# Redesigning an antibody Fv against a DUF2383 protein

The target is a DUF2383 domain-containing protein from Gemmatimonadota: MTSAVQDVKSRIDAIEQSYEFFLAYAAQGLTTDEGAKSGADLRDFLAKMEGALDGLAEAVEEAVGPAEPEAPWREMVDVVRADAGAALAAIRLVSAQAGVSSRLIDNLNANIHLRALLTDLFLVDELVG

The starting Fv, with heavy (H:) and light (L:) chains each numbered sequentially, is: VH: QVQLQESGPGLVKPSETLSLTCTVSGFSISGRFWHWVRQAPGKGLEWLGVIFSDIGTDYNTPFTSRLTISVDTSKNQFSLKLSSVTAADTAVYYCARQGFLSLAHWGQGTLVTVSS VL: EIVLTQSPDFQSVTPKEKVTITCRASQSVGDDLHWYQQKPDQSPKLLIKHASLLLSGIPSRFSGSGSGTDFTLTINSLEAEDAATYYCQQSDGVRLTFGQGTKLEIK

In silico complex, binder last:
Amino acid sequence: MTSAVQDVKSRIDAIEQSYEFFLAYAAQGLTTDEGAKSGADLRDFLAKMEGALDGLAEAVEEAVGPAEPEAPWREMVDVVRADAGAALAAIRLVSAQAGVSSRLIDNLNANIHLRALLTDLFLVDELVG
Amino acid sequence: QVQLQESGPGLVKPSETLSLTCTVSGFSISGRFWHWVRQAPGKGLEWLGVIFSDIGTDYNTPFTSRLTISVDTSKNQFSLKLSSVTAADTAVYYCARQGFLSLAHWGQGTLVTVSS
Amino acid sequence: EIVLTQSPDFQSVTPKEKVTITCRASQSVGDDLHWYQQKPDQSPKLLIKHASLLLSGIPSRFSGSGSGTDFTLTINSLEAEDAATYYCQQSDGVRLTFGQGTKLEIK
């Protein structure tokens, strides 16, 4: 596994871990992240998700070697770029709120842009490397 | 690679507590979802509950009063305790790791028989 | 609670034929529907993620389709080794639900 492939796998793992945390947070019924045991962790995972999404398409592009079919992978990289950008917008909007409730995270978890990105990554994770 | 192995007594008396441990190797237990699923002989898969380590648990409704799932991060293990068992609790018990909403990694299963 | 109902419960099938198993969800689950194969005395094995994505190492005769409430697992040329019980599964937040299972036997 090349270092570029390792970077993509690490980013996908971070996104998975953050999304799983968001599912657990949404289940807790909290009205705000302040004062909750998981509230500081929520902010850490929002930042982790943002960091993993930023530059994700470029990381995938670098991990795809010249031996791979160029056009299908180039098209998939373009899809990842668009979906990661849209998901980032949703993450940043939530991160910008003074208080983040379980209901707000539940709405983020159902966000069409975040869902589209996750679906892309399931395919990328199977094929990269 | 991630490997899961169930362990514990194969025979439990009625009214006592069924206790099982899942040992995880090749992967850290922290920050992930870990599930227990059981299957009575000749029956389908029944989800028992999940622990999202360092956060909390959620249990299938019929088991909320009898089931406890816990984690021991120092041993990289998570455990199941099911109290007040009856013959209806006889089943193969599986532990499993969640990834992206599905269960890709399963233990081999351990049969627990509830009998006098 | 989301209920998954599989059809049929049982099917006796001839090798090389096409087999179709359905899973109907009581509410929309988007594409968060997964399929498992379980052979006698074995742990369940994940075949298909997210309705249609075939896992590495699973024969290409297996395919999945559907979204929302209606899902299908297809075996496009049944082999004898495909005799097993098949389960669909979805997540409702952190809670999982399995279908009741579909048992395939070889005639």
């Amino acid at each position: 596994m090349t270092s570029a492939v390792q970077d993509v796998k690490s980013r996908i793992d971070a996104i998975e871990q953050s999304y799983e945390f968001f599912l657990a947070y949404a289940a807790q019924g909290l009205t705000t992240d302040e004062g909750a045991k998981s509230g500081a962790d929520l902010r850490d995972f929002l930042a982790k998700m943002e960091g993993a999404l930023d530059g994700l398409a470029e990381a995938v592009e670098e991990a795809v070697g010249p031996a791979e079919p160029e056009a299908p992978w180039r098209e998939m990289v373009d899809v990842v770029r668009a979906d990661a950008g849209a998901a980032l917008a949703a993450i940043r909007l939530v991160s910008a709120q003074a208080g983040v409730s379980s209901r707000l995270i539940d709405n983020l978890n159902a966000n069409i842009h975040l869902r589209a990105l996750l679906t892309d990554l399931f395919l990328v994770d199977e094929l990269v490397g | 690679q991630v490997q899961l192995q169930e362990s514990g007594p194969g025979l439990v008396k009625p009214s006592e507590t069924l206790s099982l441990t899942c040992t995880v190797s090749g992967f850290s237990i922290s920050g992930r979802f870990w599930h227990w699923v059981r299957q009575a002989p000749g029956k389908g898969l029944e989800w028992l509950g999940v622990i999202f380590s360092d956060i909390g648990t959620d249990y299938n409704t019929p088991f909320t009063s009898r089931l406890t799932i816990s984690v021991d991060t120092s041993k990289n293990q998570f455990s199941l305790k099911l109290s007040s068992v009856t013959a209806a609790d006889t089943a193969v018990y599986y532990c499993a790791r969640q990834g992206f909403l599905s269960l890709a990694h399963w233990g081999q299963g351990t049969l627990v028989t509830v009998s006098s | 609670e989301i209920v998954l109902t599989q059809s049929p419960d049982f099917q006796s099938v001839t090798p090389k034929e096409k087999v179709t198993i359905t899973c109907r969800a009581s509410q929309s689950v988007g594409d968060d529907l997964h399929w498992y194969q379980q052979k006698p005395d074995q742990s369940p094995k994940l075949l298909i993620k997210h309705a249609s994505l075939l896992l590495s190492g699973i024969p290409s005769r297996f395919s999945g389709s559907g979204s929302g409430t209606d899902f299908t697992l297809t075996i496009n040329s049944l082999e004898a080794e495909d005799a097993a019980t098949y389960y669909c599964q979805q997540s409702d937040g952190v809670r999982l639900t399995f279908g009741q299972g579909t048992k395939l036997e070889i005639k």

All structures and binding effects described here are computed predictions, not laboratory measurements.

1. What does L:Gly93Tyr/L:Val94Tyr do to the starting design, the first template? The modelled interface is about as good as before, so the template stays. L:Tyr93 rests against target Leu23, which the glycine only grazes, while position L:94 trades Leu23 for target Ala27. The rings seem to redistribute contact without a net benefit.

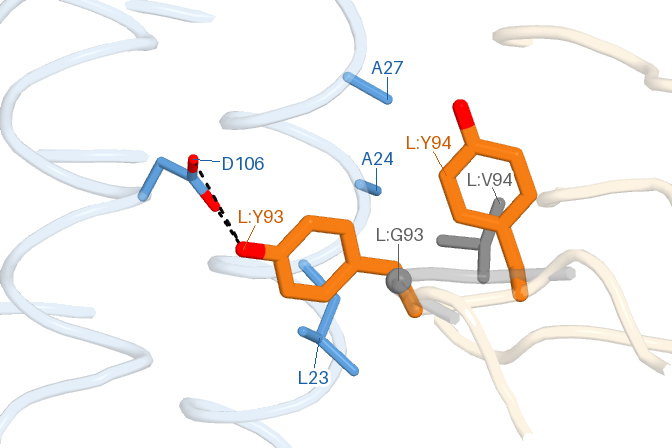
L:Gly93Tyr/L:Val94Tyr near target Leu23, Ala24 and Ala27, with old side chains gray, new ones orange and target residues blue. Only one of the repeated predictions is pictured each time, with dashes for its possible hydrogen bonds; the description keeps to bonds found in a majority of the models.

2. How does the polar pair H:Gly99Asn/L:Gly93Glu fare? The calculation is largely indifferent, and neither replacement is kept. H:Asn99 turns a marginal contact with target Glu16 into a hydrogen bond, while L:Glu93 finds no lasting partner. The new bond may only repay the cost of taking polar groups out of water.

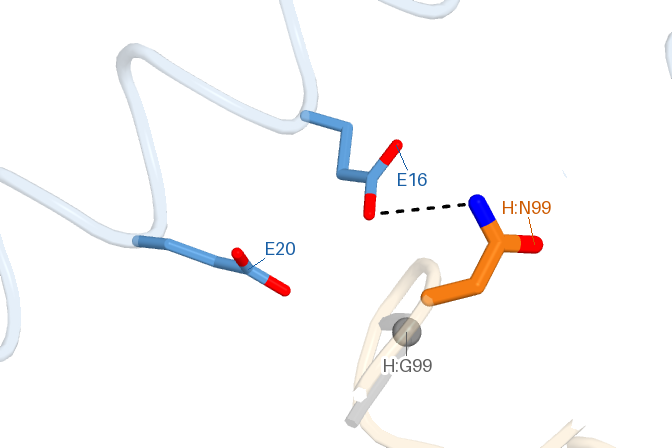
H:Gly99Asn beside target Glu16 and Glu20.

3. What follows from H:Phe100Thr/L:Val94Asn? The variant is strongly disfavored by the calculation and is dropped. In the template, H:Phe100 lies against target Glu16 and Leu118, and L:Val94 covers target Leu23. The variant cannot be placed reliably on the target, plausibly because two nonpolar contacts give way to small polar groups at once.

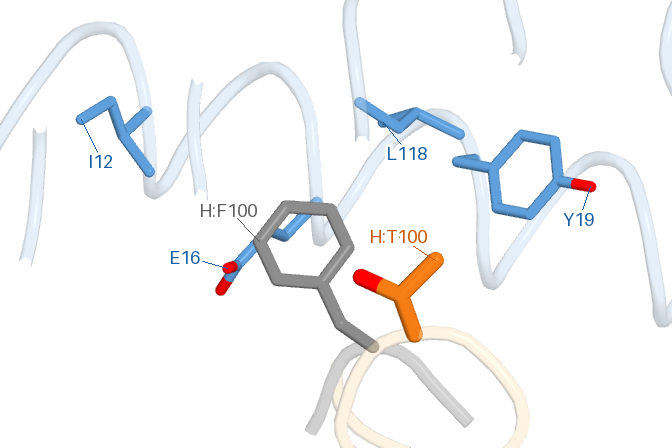
H:Phe100Thr among target Ile12, Glu16, Tyr19 and Leu118.

4. Does H:Phe33Thr/L:Val94Trp help or hurt? The modelled interface improves greatly, and this variant becomes the template. H:Phe33 lies across target Glu20, Leu23 and Ala24, whereas the threonine concentrates on Glu20, with both side-chain and backbone hydrogen bonds. L:Trp94 extends the valine's Leu23 contact to target Ala24 and Ala27, although L:Asp31 loses its salt bridge to target Arg115. The replacements may cooperate, one satisfying the acid while the other covers the nonpolar patch, but neither can be credited alone.

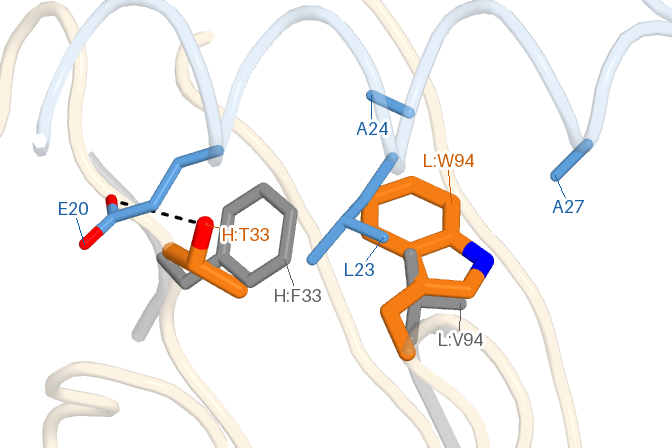
H:Phe33Thr/L:Val94Trp with target Glu20, Leu23, Ala24 and Ala27.

5. What happens with H:Arg32Asn/H:Leu101Gln? The calculation disfavors it heavily, leaving the template in place. H:Arg32 forms a salt bridge with target Asp13 and leans on Gln17, while H:Leu101 only brushes target Leu23 and Arg115. No trustworthy binding arrangement emerges for the variant. Losing a positive charge beside an acidic helix is a likely cause, though the glutamine may contribute.

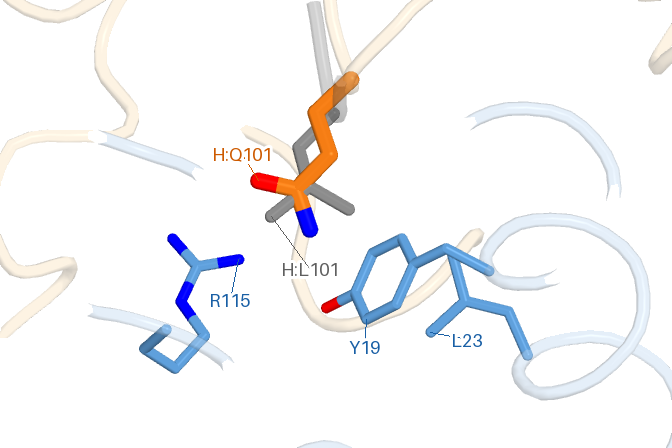
H:Leu101Gln near target Tyr19, Leu23 and Arg115.

6. How is the hydrophobic pair H:Ile55Leu/H:Leu101Phe received? The modelled interface deteriorates sharply, so both are discarded. H:Leu55 keeps the contact with target Phe21 and adds Ser38, and H:Phe101 presses against target Tyr19, Arg115 and Leu118. H:Gly31 loses a backbone hydrogen bond to target Gln17, but the contacts do not account for so large a decline.

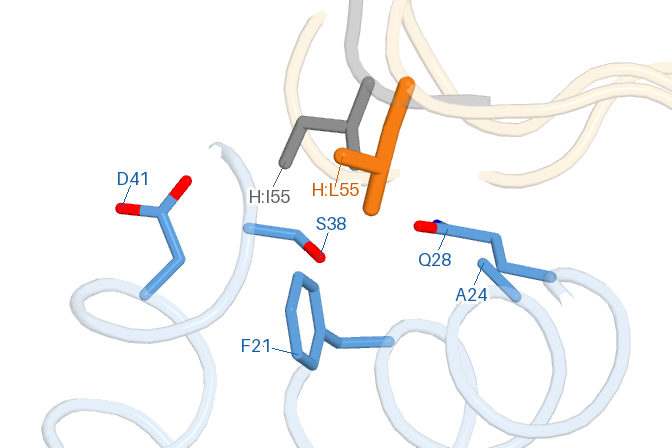
H:Ile55Leu with target Phe21, Ala24, Gln28, Ser38 and Asp41.

7. What do the positive charges of H:Thr33Lys/H:Gln98Arg bring? They are strongly disfavored by the calculation, and the template stands. H:Thr33 hydrogen-bonds to target Glu20, and H:Gln98 sits at the fringe of target Glu16, Glu20 and Leu23. With both replaced, the prediction settles on no dependable complex. Although the charges complement these acids, such long side chains may not fit.

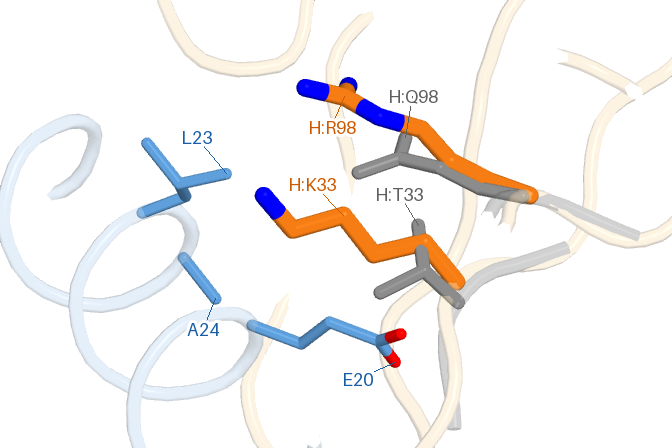
H:Thr33Lys/H:Gln98Arg laid onto the template's pose, beside target Glu20, Leu23 and Ala24.

8. Where does H:Phe52Tyr/L:Gly93Thr lead? The modelled interface deteriorates, and the variant is set aside. H:Tyr52 meets target Glu20, Phe21 and Ala24 just as the phenylalanine does, while L:Thr93 makes no consistent contact. The backbone bond from H:Gly31 to target Gln17 disappears. An unpartnered tyrosine hydroxyl could be costly, but the contacts leave the cause open.

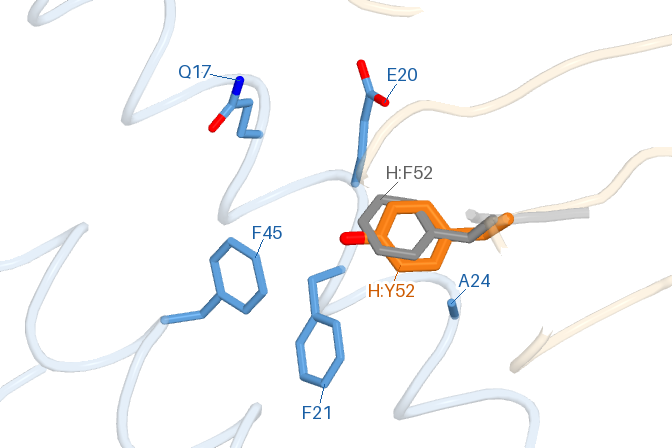
H:Phe52Tyr among target Gln17, Glu20, Phe21, Ala24 and Phe45.

9. What is the effect of H:Arg32Thr/L:Asp32Ile? The calculation disfavors it by a wide margin, so the template is retained. The salt bridges from H:Arg32 to target Asp13 and from L:Asp32 to target Arg115 give way to glancing contacts, and H:Arg97 also loses its bridge to target Glu16. Together with variant 5, this suggests that charge pairing helps hold the modelled complex together.

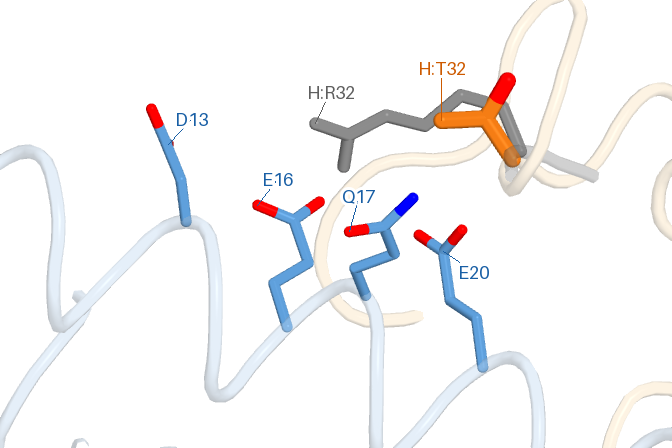
H:Arg32Thr near target Asp13, Glu16, Gln17 and Glu20.

10. How does H:Thr33Leu/H:Phe100Trp compare? It is favored by the calculation and becomes the template. H:Leu33 gives up the side-chain hydrogen bond to target Glu20 but preserves the backbone bond and packing. H:Trp100 keeps the phenylalanine's contacts with target Glu16 and Leu118, reaches Ile15 and Phe122, and makes backbone hydrogen bonds to Glu16 and Glu20. The larger ring probably fills the space between target helices more fully, though its effect is not isolated.

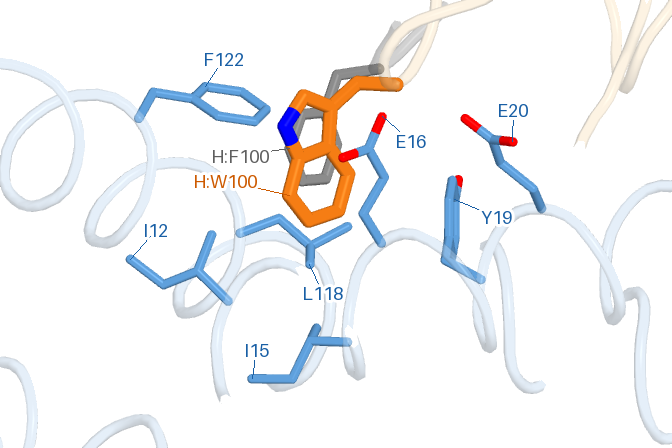
H:Phe100Trp among target Ile15, Glu16, Tyr19, Glu20, Leu118 and Phe122.

11. What comes of H:Gly31Thr/L:Ser56Gly? The modelled interface holds roughly level, and the template is unchanged. H:Thr31 hydrogen-bonds to target Gln17 and nestles against it and Phe45, where the glycine hardly reaches Gln17. L:Gly56 retains the serine's backbone bond to target Glu126, which needs no side chain. Added contact again brings no clear predicted gain.

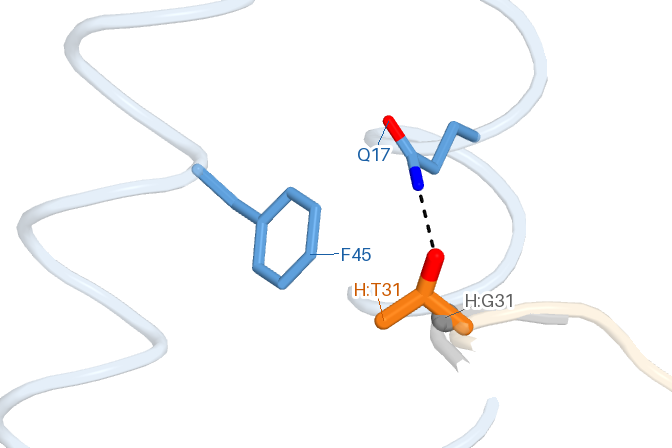
H:Gly31Thr beside target Gln17 and Phe45.

12. Which way does H:Phe52Ser/L:Leu54Asn move the design? The modelled interface deteriorates, and neither replacement is carried forward. H:Ser52 abandons the ring's contacts with target Glu20, Phe21 and Ala24, and L:Asn54 loses a faint contact with target Glu126. H:Asp54 and H:Ile55 pick up packing nearby, apparently too little to make up for the missing ring.

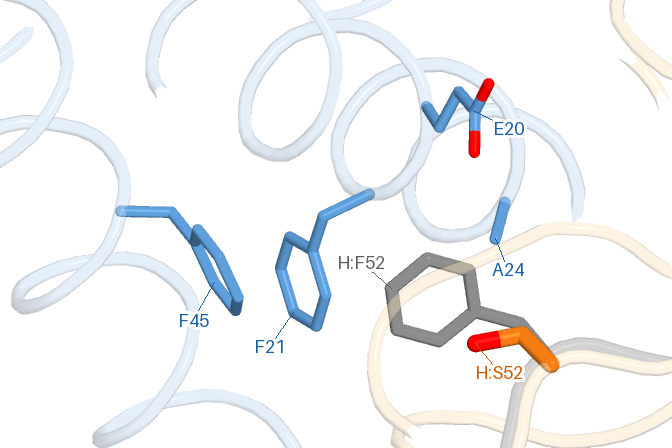
H:Phe52Ser with target Glu20, Phe21, Ala24 and Phe45.

13. What about H:Ser53Pro/H:Ala104Asp? The calculation favors this pair, which joins the template. Neither original residue has a stable target contact, nor does the proline, and H:Asp104 brings a like charge near target Glu16. These contacts do not explain the gain, which may be indirect: H:Phe52 now reaches target Phe45, H:Leu101 meets target Tyr19, and L:Lys49 forms a salt bridge with target Glu126.

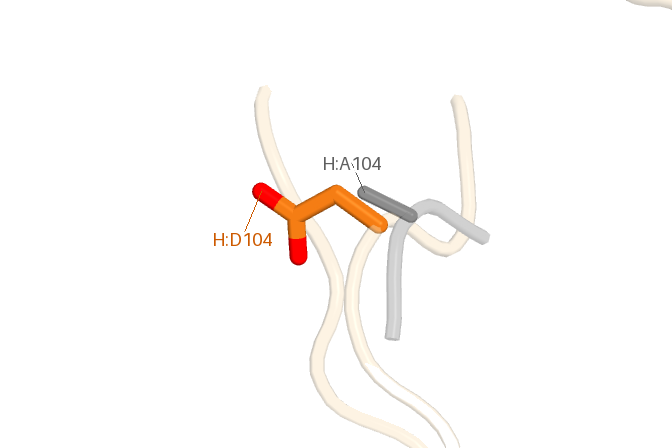
H:Ala104Asp, with no target residue close enough to be drawn.

14. How does H:Leu33Phe/L:Lys49Thr turn out? The modelled interface deteriorates severely, and the template stays. H:Phe33 lies on target Leu23 and Ala24 without the leucine's backbone bond to Glu20. L:Thr49 touches target Phe122 but forfeits the lysine's bridge to Glu126, and H:Arg32 loses target Asp13 and Gln17. The lost polar links probably outweigh the new contacts.

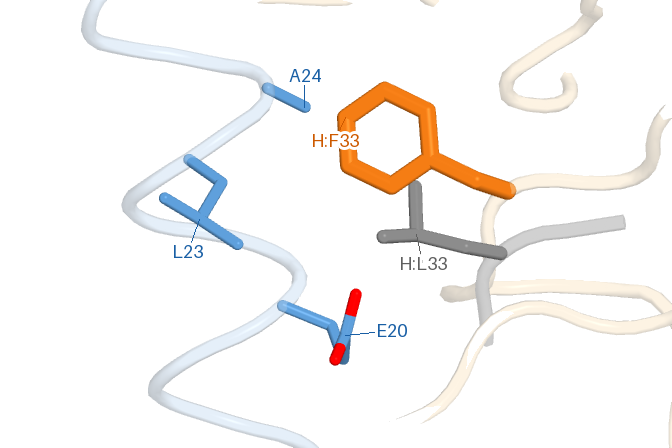
H:Leu33Phe near target Glu20, Leu23 and Ala24.

The best design is variant 13, which carries H:Phe33Leu/H:Ser53Pro/H:Phe100Trp/H:Ala104Asp/L:Val94Trp. The calculation strongly favors it over the start and predicts its interface with confidence. Its sequence is: VH: QVQLQESGPGLVKPSETLSLTCTVSGFSISGRLWHWVRQAPGKGLEWLGVIFPDIGTDYNTPFTSRLTISVDTSKNQFSLKLSSVTAADTAVYYCARQGWLSLDHWGQGTLVTVSS VL: EIVLTQSPDFQSVTPKEKVTITCRASQSVGDDLHWYQQKPDQSPKLLIKHASLLLSGIPSRFSGSGSGTDFTLTINSLEAEDAATYYCQQSDGWRLTFGQGTKLEIK

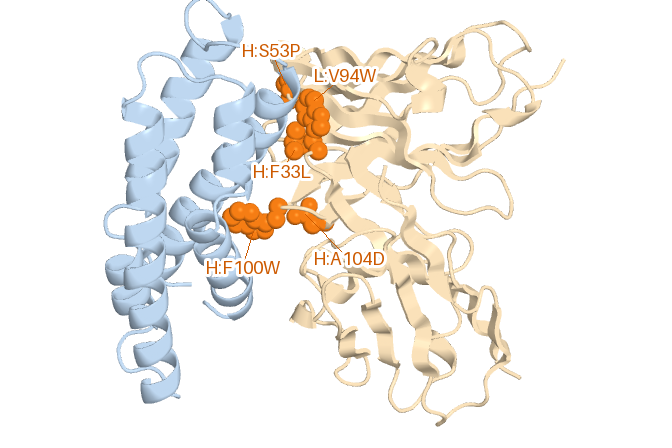
The whole final complex, with the target pale blue, the binder pale orange and side chains that differ from the start as orange spheres.

The predictions favor a binder that covers this target's nonpolar helical surfaces with aromatic rings: H:Trp100 at target Ile15, Tyr19, Leu118 and Phe122, H:Phe52 at target Phe21, Ala24 and Phe45, and L:Trp94 at target Ala24 and Ala27. At H:33 they favor an uncharged, nonaromatic residue, leucine or threonine, with a backbone hydrogen bond to target Glu20. Complementary charges complete the interface, with H:Arg32 facing target Asp13, Glu16 and Glu20, L:Asp32 facing target Arg115, and L:Lys49 facing target Glu126.

Because the replacements come in pairs, these single-position preferences are inferences. The predictions argue against removing those charges, shrinking H:52 or H:100 to small polar residues, placing phenylalanine or lysine at H:33, or exchanging H:Leu101 for glutamine or phenylalanine. They also give no reason to pursue extra contacts for their own sake.